Client: The target is a DUF2141 domain-containing protein from Betaproteobacteria, and the binder is a 64-residue minibinder.
Target sequence: MSASAQAQTAPEPLNCPVLELQGVKPGEGTLRIAVYGSAESFNKKPVFSVTVAAPASSTYRLGLCGVSSAEAAVTLFQDINDNGKMDTNIIGIPSEPWGASGRPVMGPPSWDAAKVPVNGQPIVIKLN
Starting binder sequence: QSFEEFFKQLMESGNYSDEFREVIEMFKKLFEENGGKFSKEMEEMFRKFVEEYRKMFQKFFENQ

Backbone model:
């Protein structure tokens, strides 16, 4: 067995929290992910945002590098038609997959519900 | 729009949280148990509930 083919350097280890998304519609549109570091900035000024083509799988993993706060909240939606906004049905209810970190709630996430500790544990979001 | 049509559209569309789905399923069960009818008071309460849900999400996603 050739050691050179198997000795290629491993991917650089993530020293950032890992985000795992579940329930992605495979291959459809764009994932739009926002990360927030405080209650004051929640849903206003993300620490950073990620826009990435939806994967061919229903799951997706991403390293959240650049979070320096002790807590963070993650929100996202899957923009199926890539028009830059959350589409709604005729009643006005979200009609594209969406989700947030933290504790499940009936309505849209709040900072208090969405915040999670930044402690090296994976952040898992199941899309609605 | 008639209440029956409104209710059907709500049940057939949207990406709801599990928590909201549970409430909708409760109303669906009550509707079916009452022979496909609600009182006008119940209809108004349900419409207001859905409208408040809609407004919360509209406001949330306007900031995205």
């Amino acid at each position: 067995m050739s050691a050179s083919a198997q000795a290629q350097t491993a991917p650089e280890p993530l020293n950032c929290p890992v985000l795992e998304l579940q329930g992605v519609k495979p291959g459809e549109g764009t994932l739009r992910i926002a990360v927030y570091g405080s209650a004051e900035s929640f849903n206003k000024k993300p620490v950073f945002s990620v826009t990435v083509a939806a994967p061919a799988s229903s799951t997706y993993r991403l390293g959240l590098c650049g979070v320096s706060s002790a807590e963070a909240a993650v929100t996202l939606f899957q923009d199926i038609n890539d028009n830059g906004k959350m589409d709604t049905n005729i009643i006005g209810i979200p009609s594209e997959p969406w989700g947030a970190s933290g504790r499940p709630v009936m309505g849209p996430p709040s900072w208090d519900a969405a915040k999670v500790p930044v402690n090296g544990q994976p952040i898992v979001i199941k899309l609605n | 729009q008639s209440f029956e049509e409104f209710f059907k559209q709500l049940m057939e569309s949207g990406n709801y949280s599990d928590e909201f789905r549970e409430v909708i399923e409760m109303f669906k069960k009550l509707f079916e148990e009452n022979g496909g009818k609600f009182s006008k008071e119940m209809e108004e309460m349900f419409r207001k509930f859905v409208e408040e849900y809609r407004k919360m999400f509209q406001k949330f996603f306007e900031n995205q």
Consultant: Structures and binding verdicts alike are computed here; no laboratory affinity measurement backs any of them.

Client: Round one puts V23F in the binder's helix 2 and F61H in its helix 3. Does the pair sacrifice binding strength?
Consultant: Yes, some predicted strength is sacrificed, so the parent sequence stays. F23 gains a contact with target M106 that V23 hardly makes. F61 lies against target F77, M86 and W98, while H61 keeps only M86 and adds T88. Losing greasy contact at 61 may outweigh the gain at 23, but the pair isn't separated.

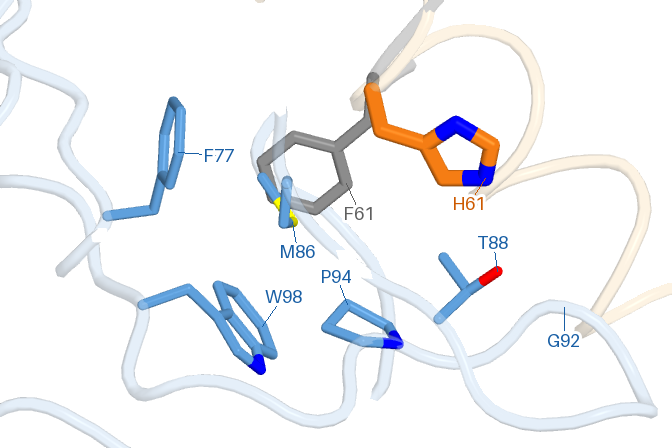
Close-up of F61H, with the old side chain gray, the new one orange and target residues, including M86, T88 and W98, blue. Only one of the repeated predictions is pictured each time, with dashes for its possible hydrogen bonds; the text follows the consensus of the predictions, so the two can differ.

Client: Next come Y53A and R54K, neighbors in helix 3. Is binding to the target tightened or loosened?
Consultant: Loosened, and by a wide margin, in the prediction. The parent sequence stands. Y53 covers target I93 and M106, and R54 rests on G92 and I93. The variant has no reliable modelled pose, so its contacts can't be compared. Alanine is far smaller than tyrosine, which probably leaves I93 and M106 less covered.

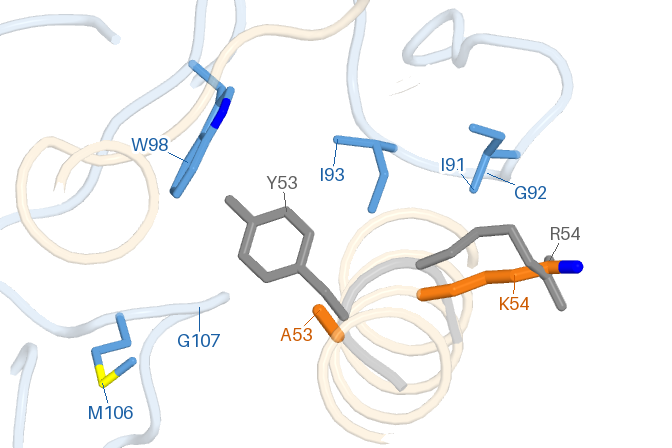
Close-up of Y53A and R54K near target G92, I93 and M106.

Client: V23F returns, now with F57W in helix 3. Harmful or helpful?
Consultant: Helpful, by prediction, and both substitutions enter the parent sequence. F23 again meets target M106. F57 already touches target P94, W98, G107 and P108; W57 keeps all four and adds P109. Tryptophan's larger aromatic surface plausibly suits this proline-rich patch, though F23 may share the credit.

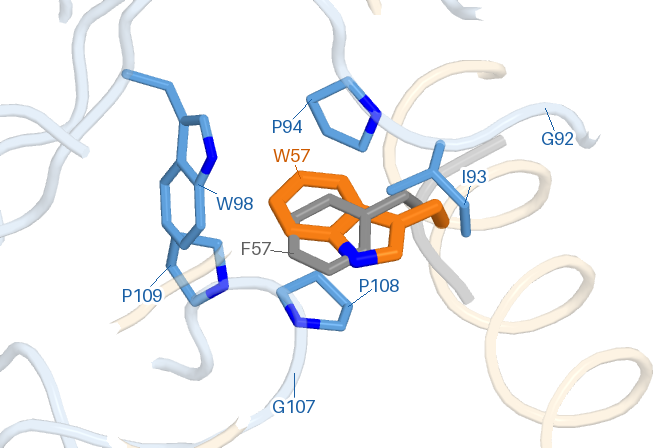
Close-up of F57W beside target P94, W98, G107, P108 and P109.

Client: On that new parent, F60L and F61N change two adjacent helix 3 residues. Should this be considered a gain-of-binding variant?
Consultant: No, it is predicted to lose binding heavily, and the parent sequence is kept. F60 touches target N43, P108 and P109, and its backbone hydrogen-bonds to N43. L60 loses P108 and that bond. F61 lies on target M86 and T88; N61 instead hydrogen-bonds to M86's backbone. Likely, one polar bond doesn't repay the lost aromatic surface.

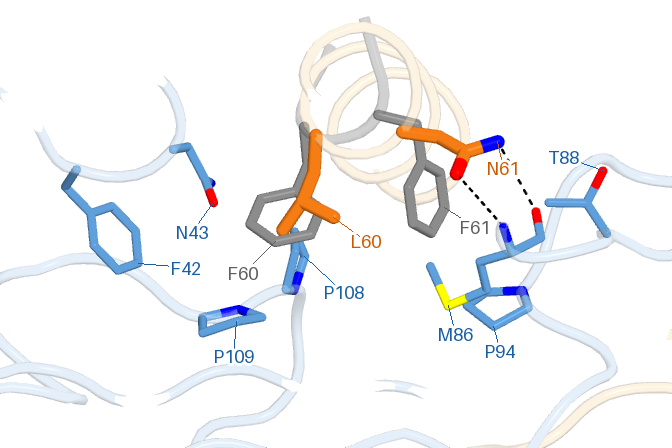
Close-up of F60L and F61N near target N43, M86, T88, P108 and P109.

Client: F60L again, this time with F49Q, also in helix 3. Does the binder bind more or less avidly?
Consultant: Far less avidly, the prediction says, so nothing carries forward. F49 sits against target M106, and F60 holds the N43, P108 and P109 contacts. No dependable pose exists for the variant. Both changes remove an aromatic ring, and glutamine also puts a polar group where F49 met M106, a probable cost.

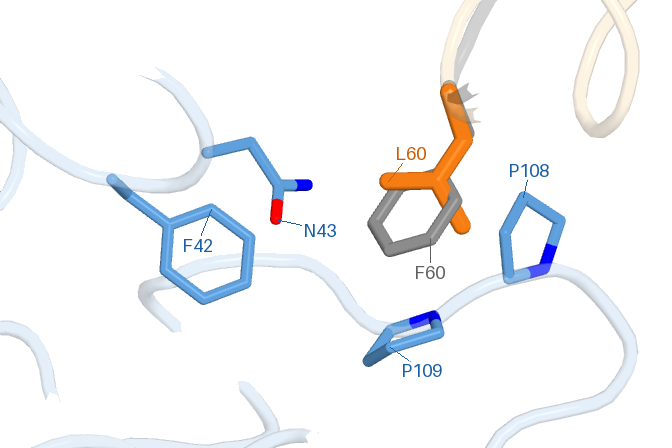
Close-up of F60L near target F42, N43, P108 and P109.

Client: What about W57Y with F61I? Does the variant lose affinity for the target?
Consultant: Yes, a large loss is predicted, and the parent sequence holds. Y57 keeps target P94, W98, G107 and P108 but drops P109. I61 retains M86 and T88 and adds P94. F60 shifts too, gaining T75, M86 and W98 while losing its backbone bond to N43. Tyrosine's smaller ring may cover the prolines less well, but contact totals alone wouldn't foretell so large a drop.

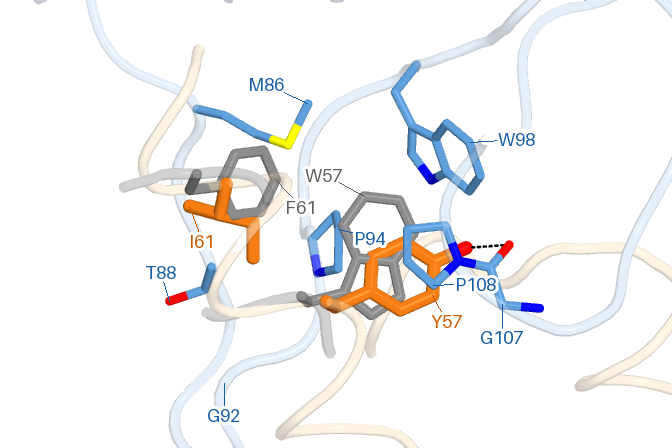
Close-up of W57Y and F61I near target M86, T88, P94, W98 and P108.

Client: Now E19D in helix 2 and Y53W in helix 3. Is strength sacrificed?
Consultant: Yes, a great deal of it, by prediction; the parent sequence is unchanged. E19 touches target P104, V105 and M106. Y53 covers I93, M106 and G107, and its side chain hydrogen-bonds to M106's backbone. The variant's pose is unreliable. Tryptophan is aromatic but bulkier and lacks tyrosine's hydroxyl, so size or the lost bond could matter. D19 may contribute as well.

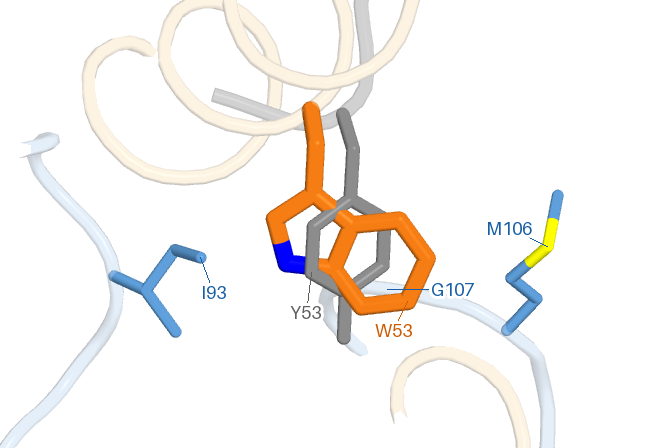
Close-up of Y53W near target I93, M106 and G107.

Client: Y53V and W57Y together: tightened or loosened?
Consultant: Loosened, in the prediction, so the parent sequence remains. V53 has no steady contact with the target, giving up I93, M106, G107 and the hydrogen bond. Y57 loses P109 but bonds to M106's backbone. That new bond apparently can't make up for valine's smaller, nonpolar side chain at 53.

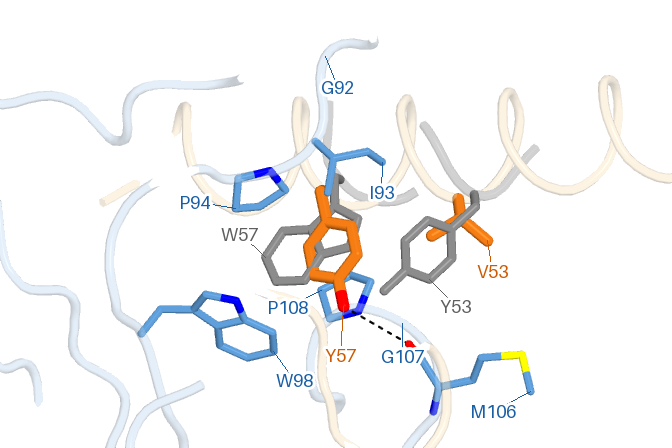
Close-up of Y53V and W57Y near target I93, P94, W98, M106 and P108.

Client: N15G sits in the loop after helix 1, and M56F in helix 3. Harmful or helpful?
Consultant: Harmful, and severely, by prediction; neither is kept. N15 touches target S95, E96 and N128. Its side chain hydrogen-bonds to the backbones of E96 and N128, and its own backbone bonds to P94 and W98. M56 meets P108. The variant's pose can't be trusted, but glycine has no side chain to make the E96 and N128 bonds, a likely cost.

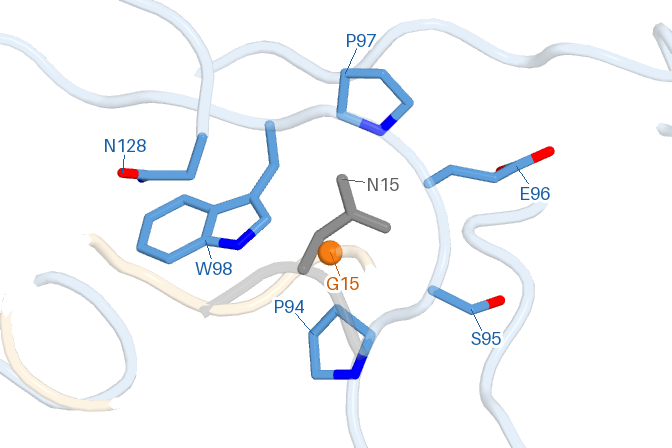
Close-up of N15G near target P94, S95, E96, W98 and N128.

Client: F23Y and F60E alter helices 2 and 3. A gain-of-binding variant?
Consultant: No, a large loss of binding is predicted, and the parent sequence stays. Y23 still meets target M106. E60 hydrogen-bonds to N43 and touches P108, but loses P109 and the backbone bond to N43. A charged side chain is probably a poor replacement for phenylalanine beside prolines, though Y23 isn't cleared of blame.

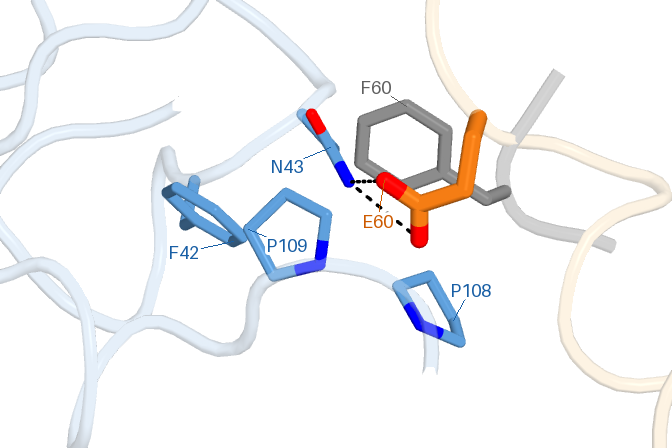
Close-up of F60E near target F42, N43, P108 and P109.

Client: L10W in helix 1, with Y53T in helix 3: more or less avid binding?
Consultant: Much less avid, as predicted, so the parent sequence is retained. L10 only grazes target I91, whereas Y53 has its I93, M106 and G107 contacts and the bond to M106's backbone. The variant's pose is uncertain. Threonine keeps a hydroxyl but lacks the ring, so lost aromatic surface is one plausible reason; W10 may be another.

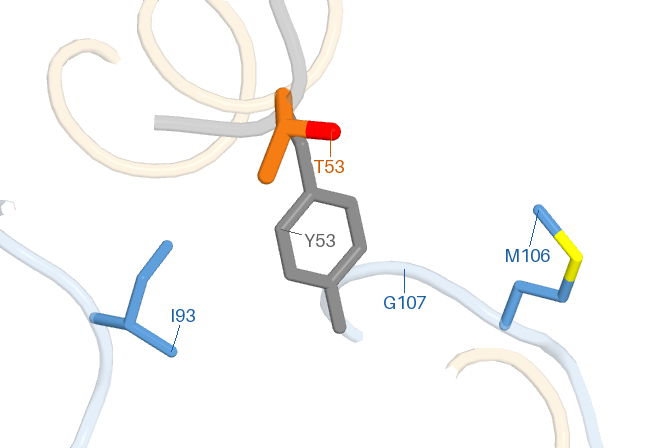
Close-up of Y53T, laid onto the earlier design's pose, near target I93, M106 and G107.

Client: E19F with F60Q. Does this one lose affinity?
Consultant: Yes, affinity is predicted to fall, and the parent sequence stands. F19 keeps target P104, V105 and M106. Q60 still touches P108 and P109 and hydrogen-bonds to N43, but the backbone bond there disappears. Elsewhere, F49 loses M106 and Q64 loses its bond to N43. Glutamine's polarity may suit the prolines less well than an aromatic ring.

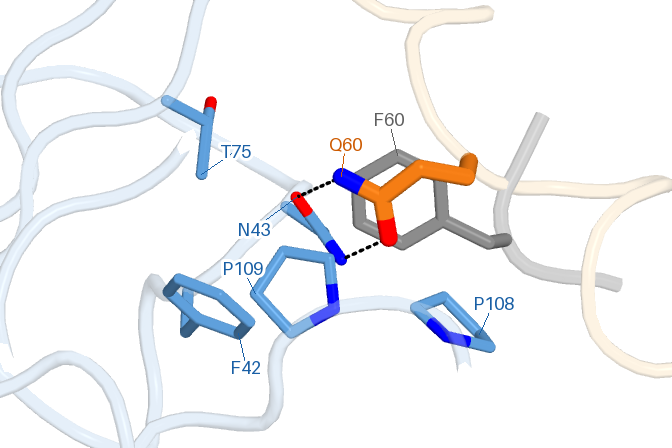
Close-up of F60Q near target F42, N43, T75, P108 and P109.

Client: N15G reappears, now beside M56W. Is binding strength sacrificed?
Consultant: Yes, the prediction is weaker binding, and the parent sequence is unchanged. G15 keeps only its backbone bond to target W98, losing the rest of N15's network. W56 holds P108 and adds G107. The extra aromatic contact apparently doesn't compensate for asparagine's missing side chain.

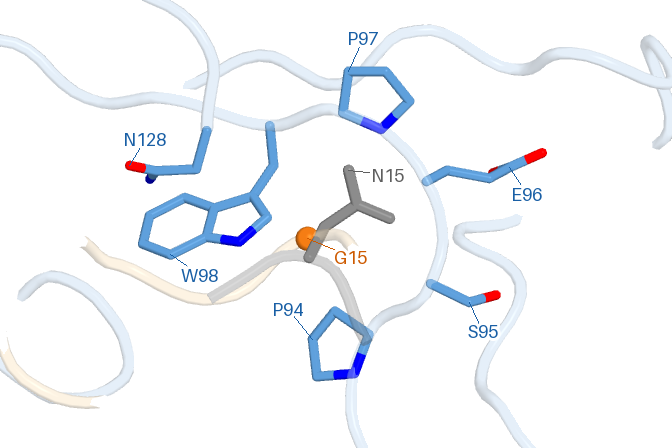
Close-up of N15G near target P94, S95, E96, W98 and N128.

Client: N15Y in the loop and Y53H in helix 3: tightened or loosened?
Consultant: Loosened greatly, by prediction; both are dropped. The parent's N15 bonds to the E96 and N128 backbones, and Y53 bonds to that of M106. With no reliable pose, the fate of those bonds is unknown. Tyrosine is much larger than asparagine, so crowding at 15 is possible, but H53 could equally be at fault.

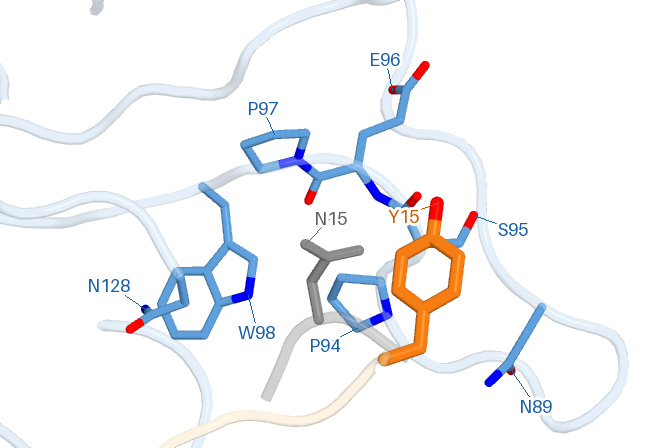
Close-up of N15Y, laid onto the earlier design's pose, near target S95, E96, W98 and N128.

Client: L30F in helix 2 and, once more, F61H in helix 3. Harmful or helpful?
Consultant: Helpful, in the prediction, and both join the parent sequence. Neither L30 nor F30 steadily touches the target. H61 gives up target M86 but keeps T88, and its side chain hydrogen-bonds to G92's backbone. Y16 also gains a bond to N89. Histidine's polar ring may now pay its way, unlike in round one, where W57 was absent; F30's share is unknown.

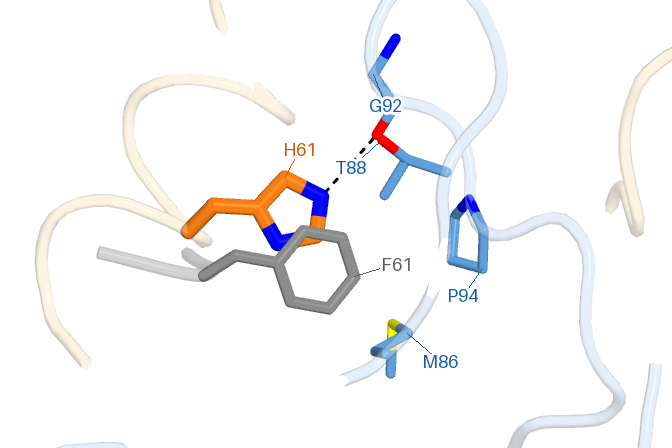
Close-up of F61H near target M86, T88, G92 and P94.

Client: From that parent, N15F and H61Q. A gain-of-binding variant?
Consultant: No, binding is predicted to drop sharply, and neither is accepted. F15 gains target K25 and P97 and keeps its backbone bonds to P94 and W98, but loses the side-chain bonds to E96 and N128. Q61 swaps the G92 bond for one to M86's backbone. Phenylalanine can't replace asparagine's side-chain hydrogen bonds, a probable part of the loss.

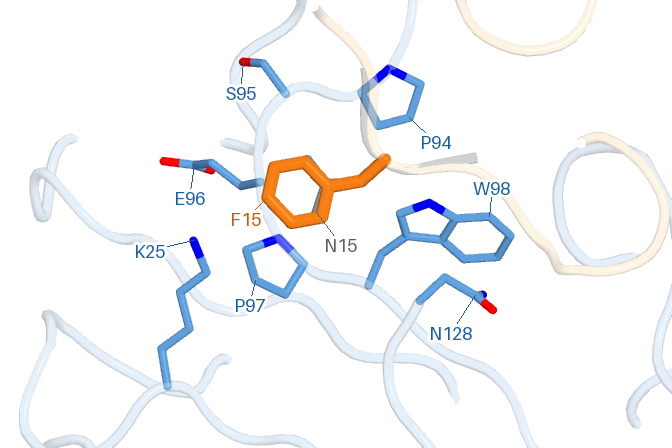
Close-up of N15F near target K25, S95, E96, P97 and N128.

Client: K37G lies in the loop before helix 3, and M42A within that helix. Does the binder bind more or less avidly?
Consultant: More avidly, the prediction says, so both are carried forward. Neither position steadily touches the target before or after. V50 gains target I91, while S17 loses its bond to V105's backbone. These contacts don't really explain the improvement.

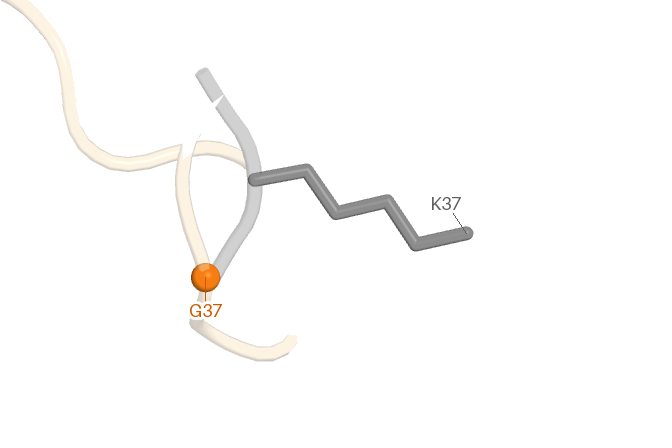
Close-up of K37G, with no target residue close enough to be drawn.

Client: Which design finishes best?
Consultant: This last one, carrying V23F, L30F, K37G, M42A, F57W and F61H. It is predicted to bind far better than the starting sequence.
Final binder sequence: QSFEEFFKQLMESGNYSDEFREFIEMFKKFFEENGGGFSKEAEEMFRKFVEEYRKMWQKFHENQ

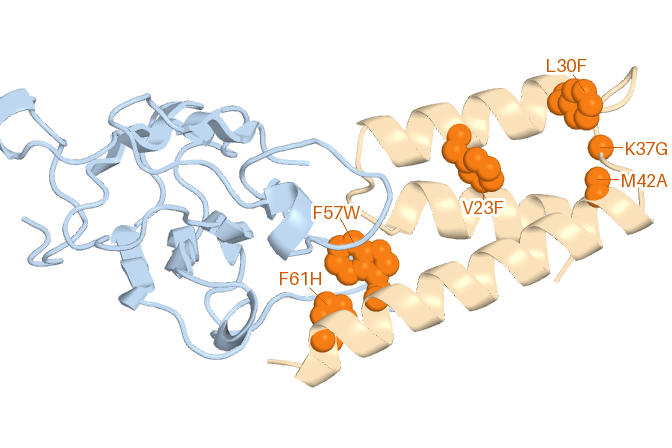
The whole final complex, with the target pale blue, the binder pale orange and side chains changed from the start shown as orange spheres.

Client: So what does this target want from a binder?
Consultant: The predictions favor broad aromatic cover plus a few well-placed polar groups. At 57, tryptophan looks best against target P94, W98, G107, P108 and P109; phenylalanine and tyrosine appear only in weaker designs. At 60, keep phenylalanine by N43, P108 and P109: leucine, glutamate and glutamine all sit in losing pairs. At 53, keep tyrosine, which combines a ring over I93 and M106 with a bond to M106's backbone; alanine, valine, threonine, histidine and tryptophan all accompany losses.

Client: And the polar positions?
Consultant: Keep N15, whose compact side chain bonds to the E96 and N128 backbones; glycine, tyrosine and phenylalanine all coincide with losses. Position 61 depends on context: histidine loses in its first pairing and wins in its second, so test it with W57 present. F23 is favored against M106. Avoid shrinking the aromatics or placing charge at 60. Since every round changes two residues, these remain leanings, not isolated effects, and the gains from rounds with L30F, K37G and M42A suggest that positions away from the target deserve testing too.